# Reshaping a minibinder for a Streptomyces DUF4303 protein

The starting design is a 64-residue minibinder that lays a strand and a helix against its target, a DUF4303 domain-containing protein from Streptomyces. Every structure and outcome here is computed, and none is measured.

Target: MSFDWAGLEQAVQDQLTGFVRRMRAEHPDDRLYAAALHAFHAETGSVIAWPLVGVAGERAVASAAGDRFTPGELRWSPADWPWQLDPGPAEDAWAARLEEAATADGGRRWEPVHARYLRTVVPPCPWARAPAS

Starting design: MKKIKVIIEEGSIRIEKGKYVAYLIDDKSGQIFKILEFDNDDDIDEAYEAAKEIFEEAAKRLSQ

The predicted pose of the binder on its target:
């Protein structure tokens, strides 16, 4: 398997840092305080989905919260932030190569490729992978 | 070298290293969140590298 894991790691970093820079440029009157990678796994089955990037600005988040969220609730709820970057063509190309690697050899490569993907995007942490109980 | 704090709450971990804070959250719906906190004027590449160090250190401590 000759998958370019270093390239995938760089693509994820570029996606996040690029979106932060873009939001800084587009919203110079806001104060950015966080960025997040996030993905849904349980709702789409076992497909390896490429993560989205959220960016949080103090004004943007406060305005979006209204009276629907307690203090701090939206502040640390990345999937609900108003500024989101969906994967683009470059990320789609990476996702396609990743799925090809993961489904190779009649699906026998799924588990090791998926584990490698998670280590590349999110450092291994036993409690971070626990299913809801 | 700045101290690292690890705080575990309701399926999330908050890790601090100096002014940089990272969160790793896996909620009950199967969502995964990797959050990087920074100041508005921070060098985002530096903040990202600090987050990688934070997650690596947290994983090491929790595996012990």
């Amino acid at each position: 398997m000759s998958f370019d894991w270093a390239g995938l790691e760089q693509a994820v970093q570029d996606q996040l840092t690029g979106f932060v820079r873009r939001m800084r440029a587009e919203h110079p009157d806001d104060r950015l305080y966080a960025a997040a990678l996030h993905a849904f796994h349980a709702e789409t089955g076992s497909v390896i989905a490429w993560p989205l990037v959220g960016v949080a600005g103090e004004r943007a988040v406060a305005s979006a919260a209204g009276d629907r969220f307690t203090p701090g609730e939206l502040r640390w709820s990345p999937a609900d932030w108003p500024w989101q970057l969906d994967p683009g063509p470059a990320e789609d190309a990476w996702a396609a190569r990743l799925e090809e690697a993961a489904t190779a050899d009649g699906g026998r490569r799924w588990e090791p490729v998926h584990a490698r993907y998670l280590r590349t995007v999110v450092p291994p942490c036993p409690w971070a992978r626990a299913p809801a109980s | 070298m700045k101290k690292i704090k690890v705080i575990i709450e309701e399926g999330s971990i908050r890790i601090e290293k100096g002014k940089y804070v990272a969160y790793l959250i896996d909620d009950k719906s199967g969502q995964i969140f990797k959050i990087l906190e920074f100041d508005n004027d921070d060098d985002i590449d530096e903040a990202y590298e600090a987050a990688k160090e934070i997650f690596e250190e947290a994983a090491k401590r929790l595996s012990q």

The binder's fourth strand pairs with a target strand, binder I32, K34, L36 and F38 making backbone hydrogen bonds to target A39, L37, A35 and Y33. On the binder's helix, I44 and Y48 rest against the target helix around T17, while binder D45 and K52 form salt bridges with target R21 and E9.

## 1. E37Q/K60R

Binder E37 lies against target W76, and K60 has no lasting target contact. What does E37Q/K60R do?

Prediction: The variant ranks about the same and is not kept. Q37 still meets target W76, suggesting that this contact needs no charge. Binder Y23 leaves that ring, and K52 loses its salt bridge.

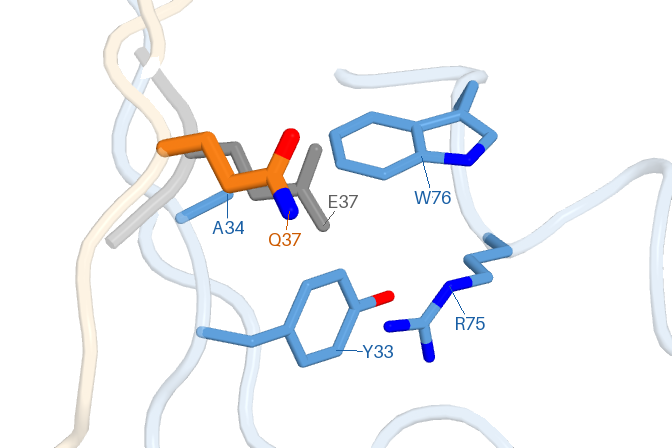
E37Q near target R75 and W76, with the old side chain gray, the new one orange and target residues blue. These views use one predicted model apiece and draw its polar contacts as dashes; the text counts only contacts that most of the models share.

## 2. K34F/F38L

Binder K34 hydrogen-bonds to the backbone of target V121, and F38 nestles among target V20 and L32 through A35. How does K34F/F38L fare?

Prediction: Predicted affinity hardly moves, so the starting design stays. The V121 bond goes and the smaller L38 no longer reaches target L32 or A35, but the surviving strand pairing may hold the interface together.

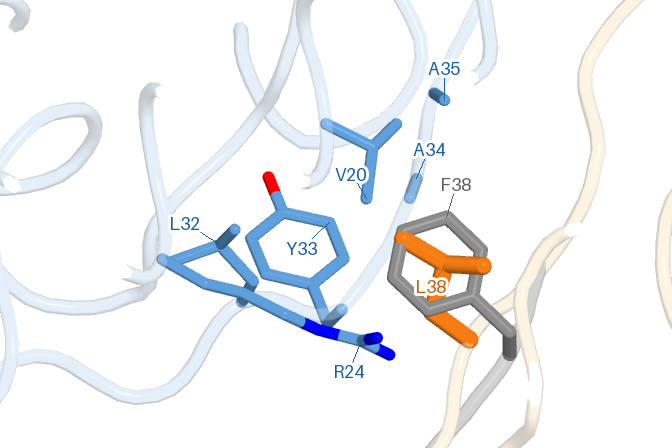
F38L among target V20, L32, Y33, A34 and A35.

## 3. G30L/D45W

Binder G30 grazes target A39, H41 and A42, while D45 pairs with target R21. What follows from G30L/D45W?

Prediction: The pair is predicted to weaken binding greatly and is dropped. The binder can no longer be placed reliably. Leucine may not fit where glycine did, or the salt bridge may be missed.

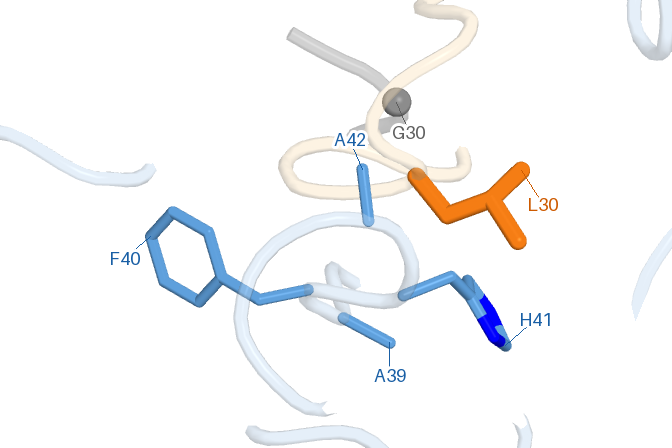
G30L, overlaid on the earlier pose, near target A39, F40, H41 and A42.

## 4. I13N/Y23I

Binder I13 and Y23 touch target W127 and W76, respectively. Does I13N/Y23I change anything?

Prediction: The ranking is much the same, and the variant is set aside. The pose shifts, N13 has no lasting contact and I23 only brushes target P123, so neither tryptophan contact appears essential.

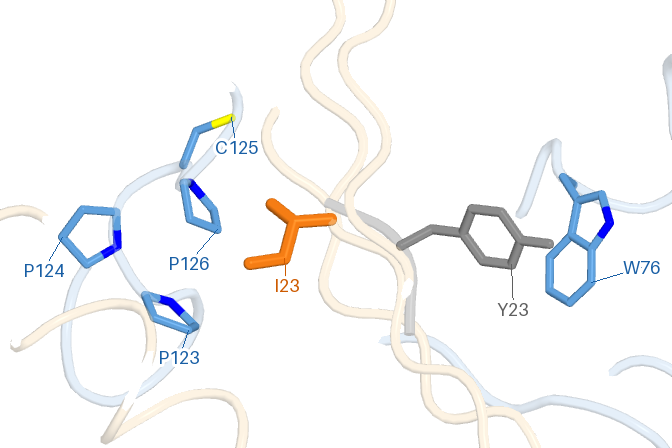
Y23I with target W76 and P123 through P126.

## 5. D26K

Binder D26, in the third strand, skims target W127, A128 and R129. What happens when D26K reverses its charge?

Prediction: This is predicted to strengthen binding, giving a new best design so far. K26 settles against target W127, and binder Q31 gains a hydrogen bond to target H38. A long, positive side chain probably suits the tryptophan ring better than a short acid.

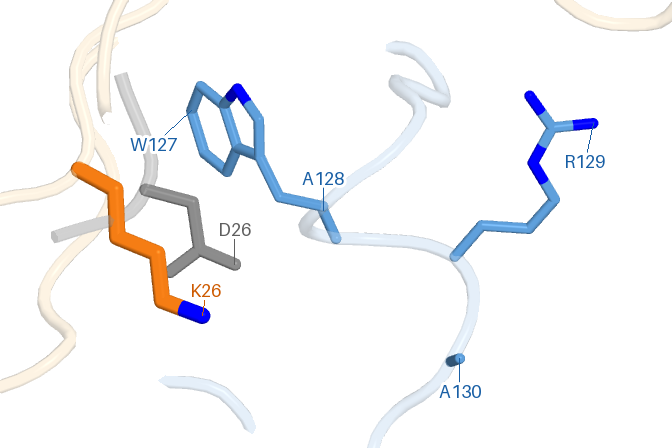
D26K beside target W127, A128 and R129.

## 6. L24V

Binder L24 contacts target P123, C125 and W127. What comes of L24V?

Prediction: Predicted affinity is similar, and leucine stays. The shorter valine reaches only target P123; the contacts do not explain why this costs so little.

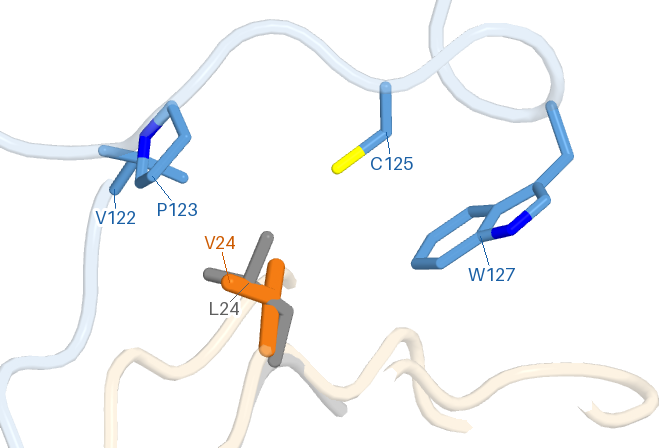
L24V facing target P123, C125 and W127.

## 7. I13V

Binder I13 now rests on target C125 and W127. Does trimming it with I13V matter?

Prediction: It ranks about level and is not adopted. Valine loses target C125 but keeps W127, consistent with a tolerant position.

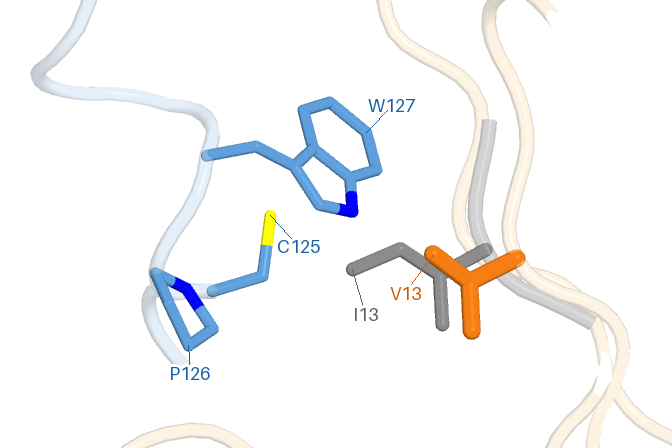
I13V near target C125, P126 and W127.

## 8. E9K/S12I

Binder E9 and S12 both lie at the fringe of target W127. What does E9K/S12I bring?

Prediction: Little change in binding is expected, and neither mutation is kept. K9 loses touch and I12 remains marginal, so both seem peripheral. Binder K34 also slips off target P123.

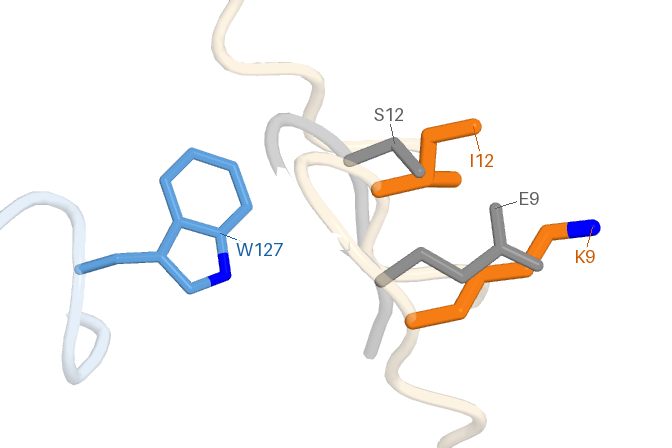
S12I and E9K with target W127.

## 9. D39Y/S63W

Binder D39, in a loop, brushes target R24 and L32, while S63 at the helix end has no regular partner. How does D39Y/S63W rank?

Prediction: About the same, so it is not kept. Y39 stays marginal, while W63 covers target P124, C125 and P126. Added contact need not raise predicted affinity.

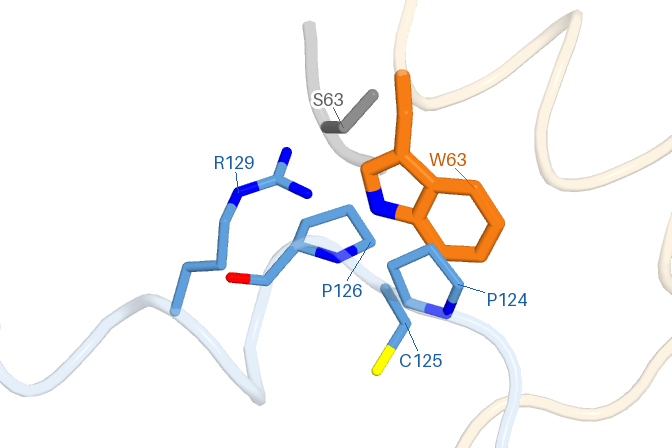
S63W beside target P124, C125 and P126.

## 10. F33I

Binder F33, on the pairing strand, meets target H38, P78 and A79. What is the effect of F33I?

Prediction: Modelled binding is essentially unchanged, and phenylalanine remains. Isoleucine gives up target A79 but holds H38 and P78, which may be enough.

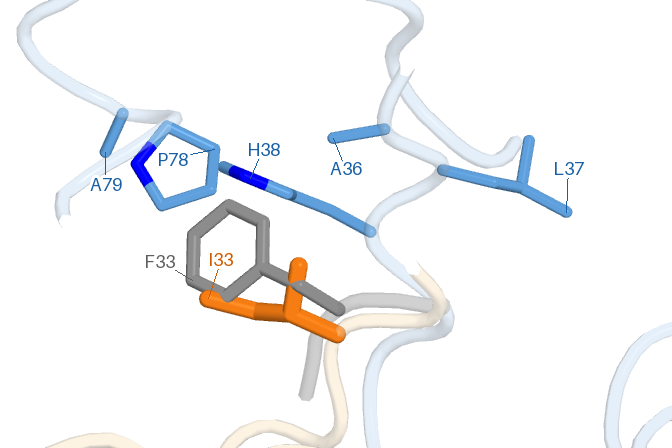
F33I with target H38, P78 and A79.

## 11. G30L/I44Y

Binder G30 now has no lasting contact, and I44 sits against target T17, V20 and R21. Where does G30L/I44Y land?

Prediction: It ranks far worse and is discarded, with no dependable binding pose. Both variants containing G30L fare this way, which casts suspicion on it, although tyrosine could also crowd the target helix.

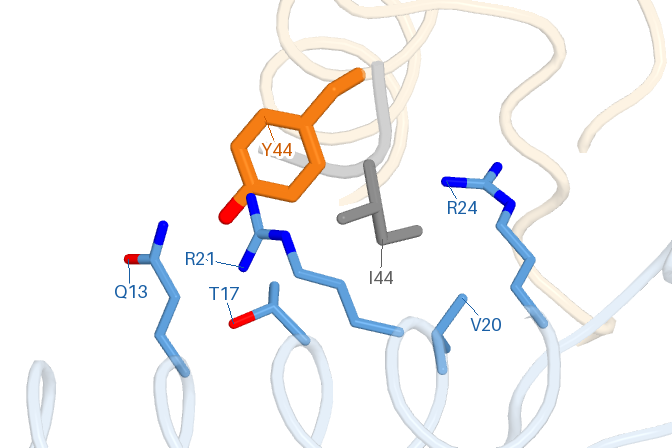
I44Y, overlaid on the earlier pose, near target T17, V20 and R21.

## 12. Y23Q

Binder Y23, in the third strand, now only grazes target W76. What does Y23Q do?

Prediction: Predicted affinity is higher, and Y23Q is carried forward. Glutamine lies against target W76. Its flexible, unbranched side chain may fit that ring better than tyrosine or the isoleucine tried earlier.

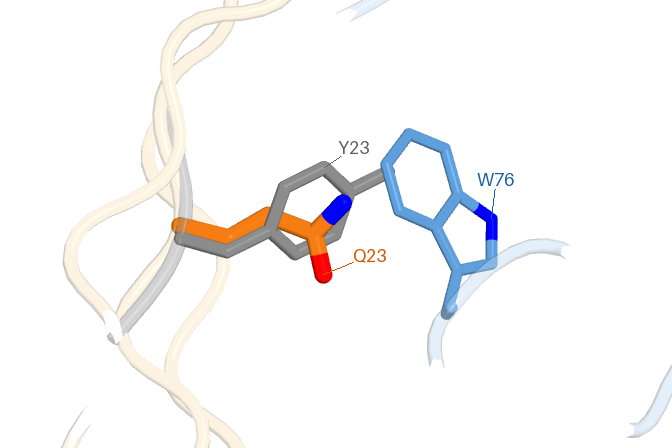
Y23Q beside target W76.

## 13. F33H

Binder F33 still touches target H38, P78 and A79. How does a polar ring, F33H, compare?

Prediction: The ranking holds steady, and F33 is retained. Histidine keeps those contacts and adds a hydrogen bond to target H38, while binder Q31 loses its own, possibly an even trade.

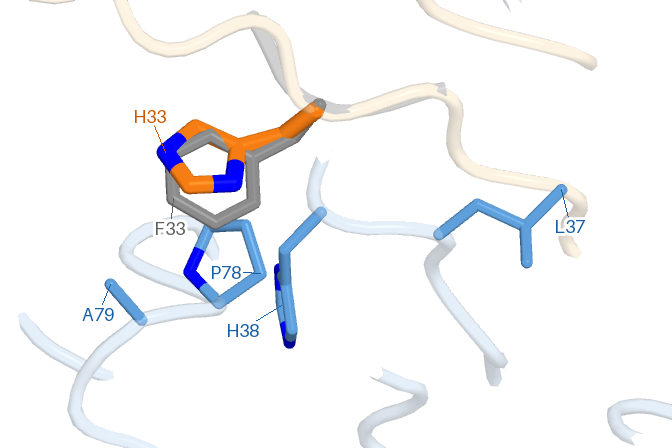
F33H with target H38, P78 and A79.

## 14. V21K/Q31N

Binder V21 makes no consistent target contact, and Q31 hydrogen-bonds to target H38. What results from V21K/Q31N?

Prediction: The variant ranks better and becomes the best design so far. N31 still touches target H38 but bonds to the backbone of target H41, while K21 stays free. The shorter amide may be better placed, though neither mutation is tested alone.

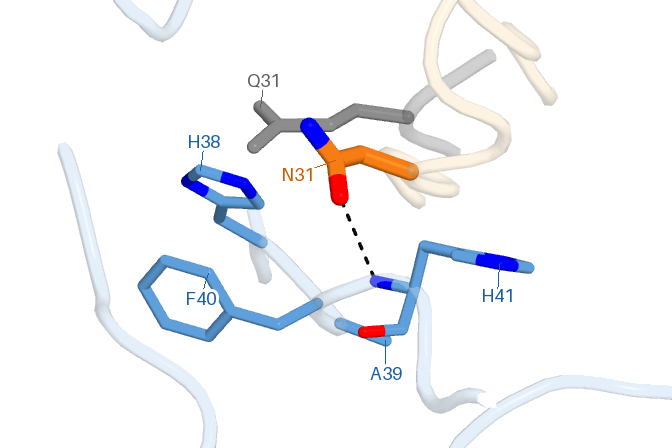
Q31N along target H38 through H41.

## 15. K34L

Binder K34 lies against target L37 and bonds to the backbone of target V121. What about K34L?

Prediction: Predicted affinity is lower, so lysine stays. Leucine keeps the strand pairing and touches target P123, but loses the V121 bond and the packing against L37. The earlier K34F kept that packing, so losing both may be the cost, although F38L clouds the comparison.

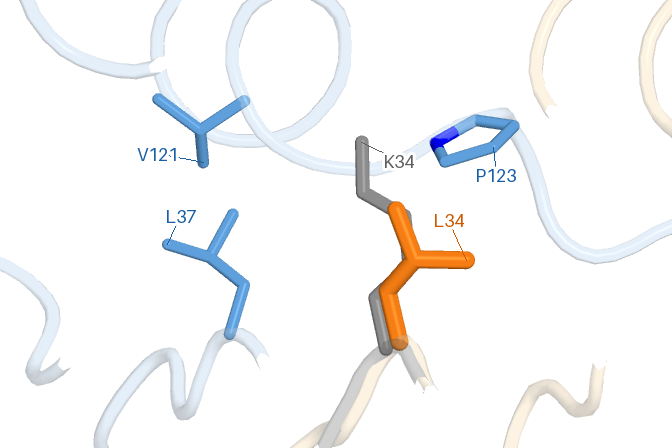
K34L among target L37, V121 and P123.

## 16. S29Q/D39M

In the binder's loops, S29 skims target H41, and D39 skims target R24 and L32. Does S29Q/D39M make a difference?

Prediction: The ranking scarcely shifts, and the pair is left behind. Both new side chains remain on the margin, probably too loosely engaged to matter.

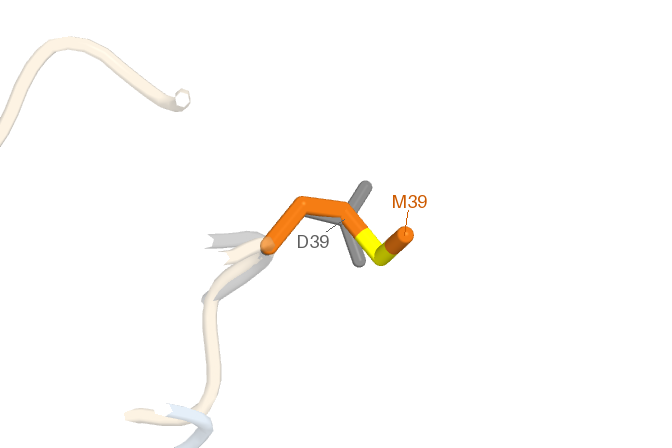
D39M, with no target residue near enough to draw.

## 17. F38Y/D42L

Binder F38 sits between target V20 and the target strand, and the backbone of D42 bonds to target R24. How does F38Y/D42L do?

Prediction: Predicted affinity is comparable, and neither mutation is adopted. Y38 gains a hydrogen bond to target R24 but leaves A34 and A35, while L42 loses the backbone bond. Gains and losses may cancel.

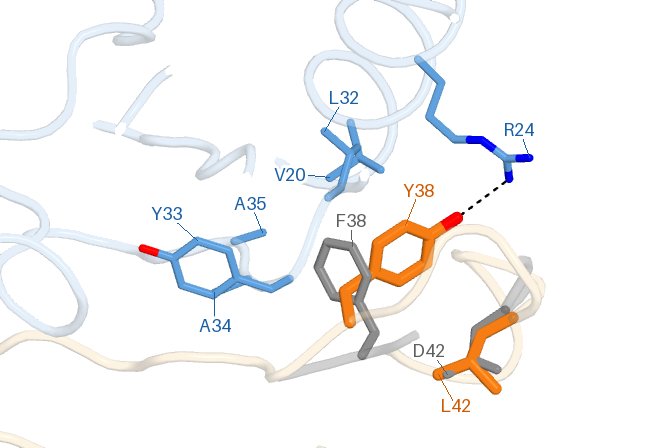
F38Y and D42L near target V20, R24 and L32.

## 18. I4L/K17R

Neither binder I4, in a loop, nor K17, in the second strand, regularly touches the target. What does I4L/K17R yield?

Prediction: The pair is predicted to strengthen binding and is kept. Neither new residue engages the target, so the contacts do not explain the gain.

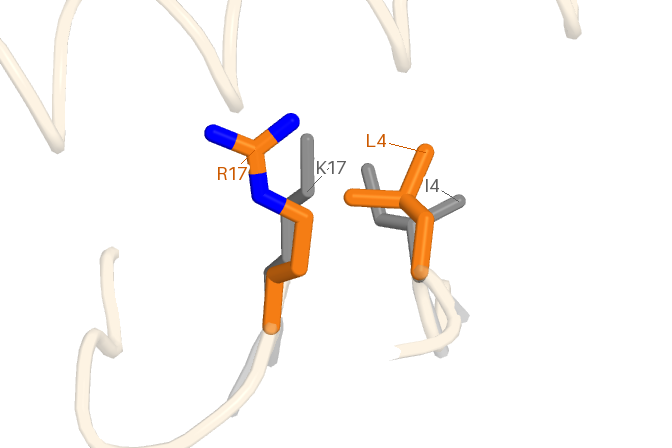
I4L and K17R, with no target residue near enough to draw.

## 19. K2S

Binder K2 sits in a loop without a lasting target partner. What happens with K2S?

Prediction: It ranks about equally and is not kept. Serine likewise stays clear of the target, which probably explains the indifference.

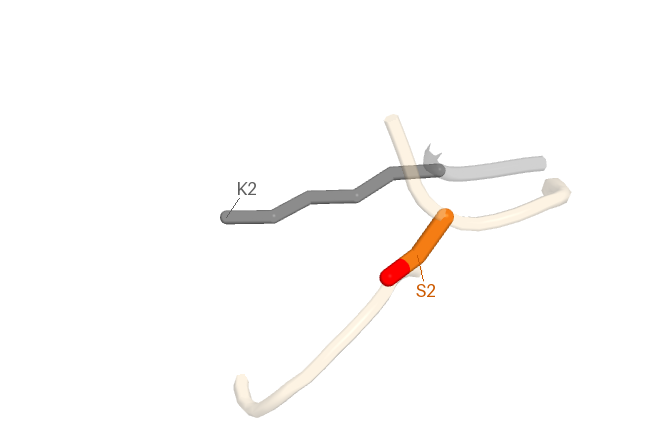
K2S, with no target residue near enough to draw.

## The design and its target

The overall best is variant 18, carrying I4L/K17R/V21K/Y23Q/D26K/Q31N. It ranks far better than the start, and its interface is predicted with confidence.

Final design: MKKLKVIIEEGSIRIERGKYKAQLIKDKSGNIFKILEFDNDDDIDEAYEAAKEIFEEAAKRLSQ

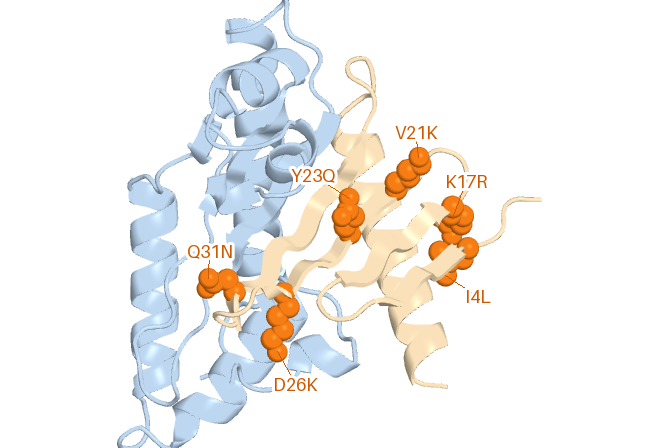
The final complex, with the target pale blue, the binder pale orange and side chains changed from the start as orange spheres.

The predictions favor a binder whose residues 32 to 38 pair with target Y33 to A39. Along that strand they favor lysine at 34, reaching the backbone of target V121, and accept several bulky side chains at 33 and 38. The binder's helix retains I44 and Y48 against the target helix, flanked by salt bridges from D45 and K52, though none of these is tested alone.

Around this core, the predictions favor flexible polar side chains against the target's tryptophans: lysine at binder 26 for W127 and glutamine at binder 23 for W76. Asparagine at binder 31 is favored together with V21K, as is the pair I4L/K17R away from the interface. Extra bulk at binder 39 and 63 brings no predicted benefit in the pairs tried. The predictions argue against leucine at binder 34, and strongly against leucine at 30 combined with a large aromatic residue at 44 or 45.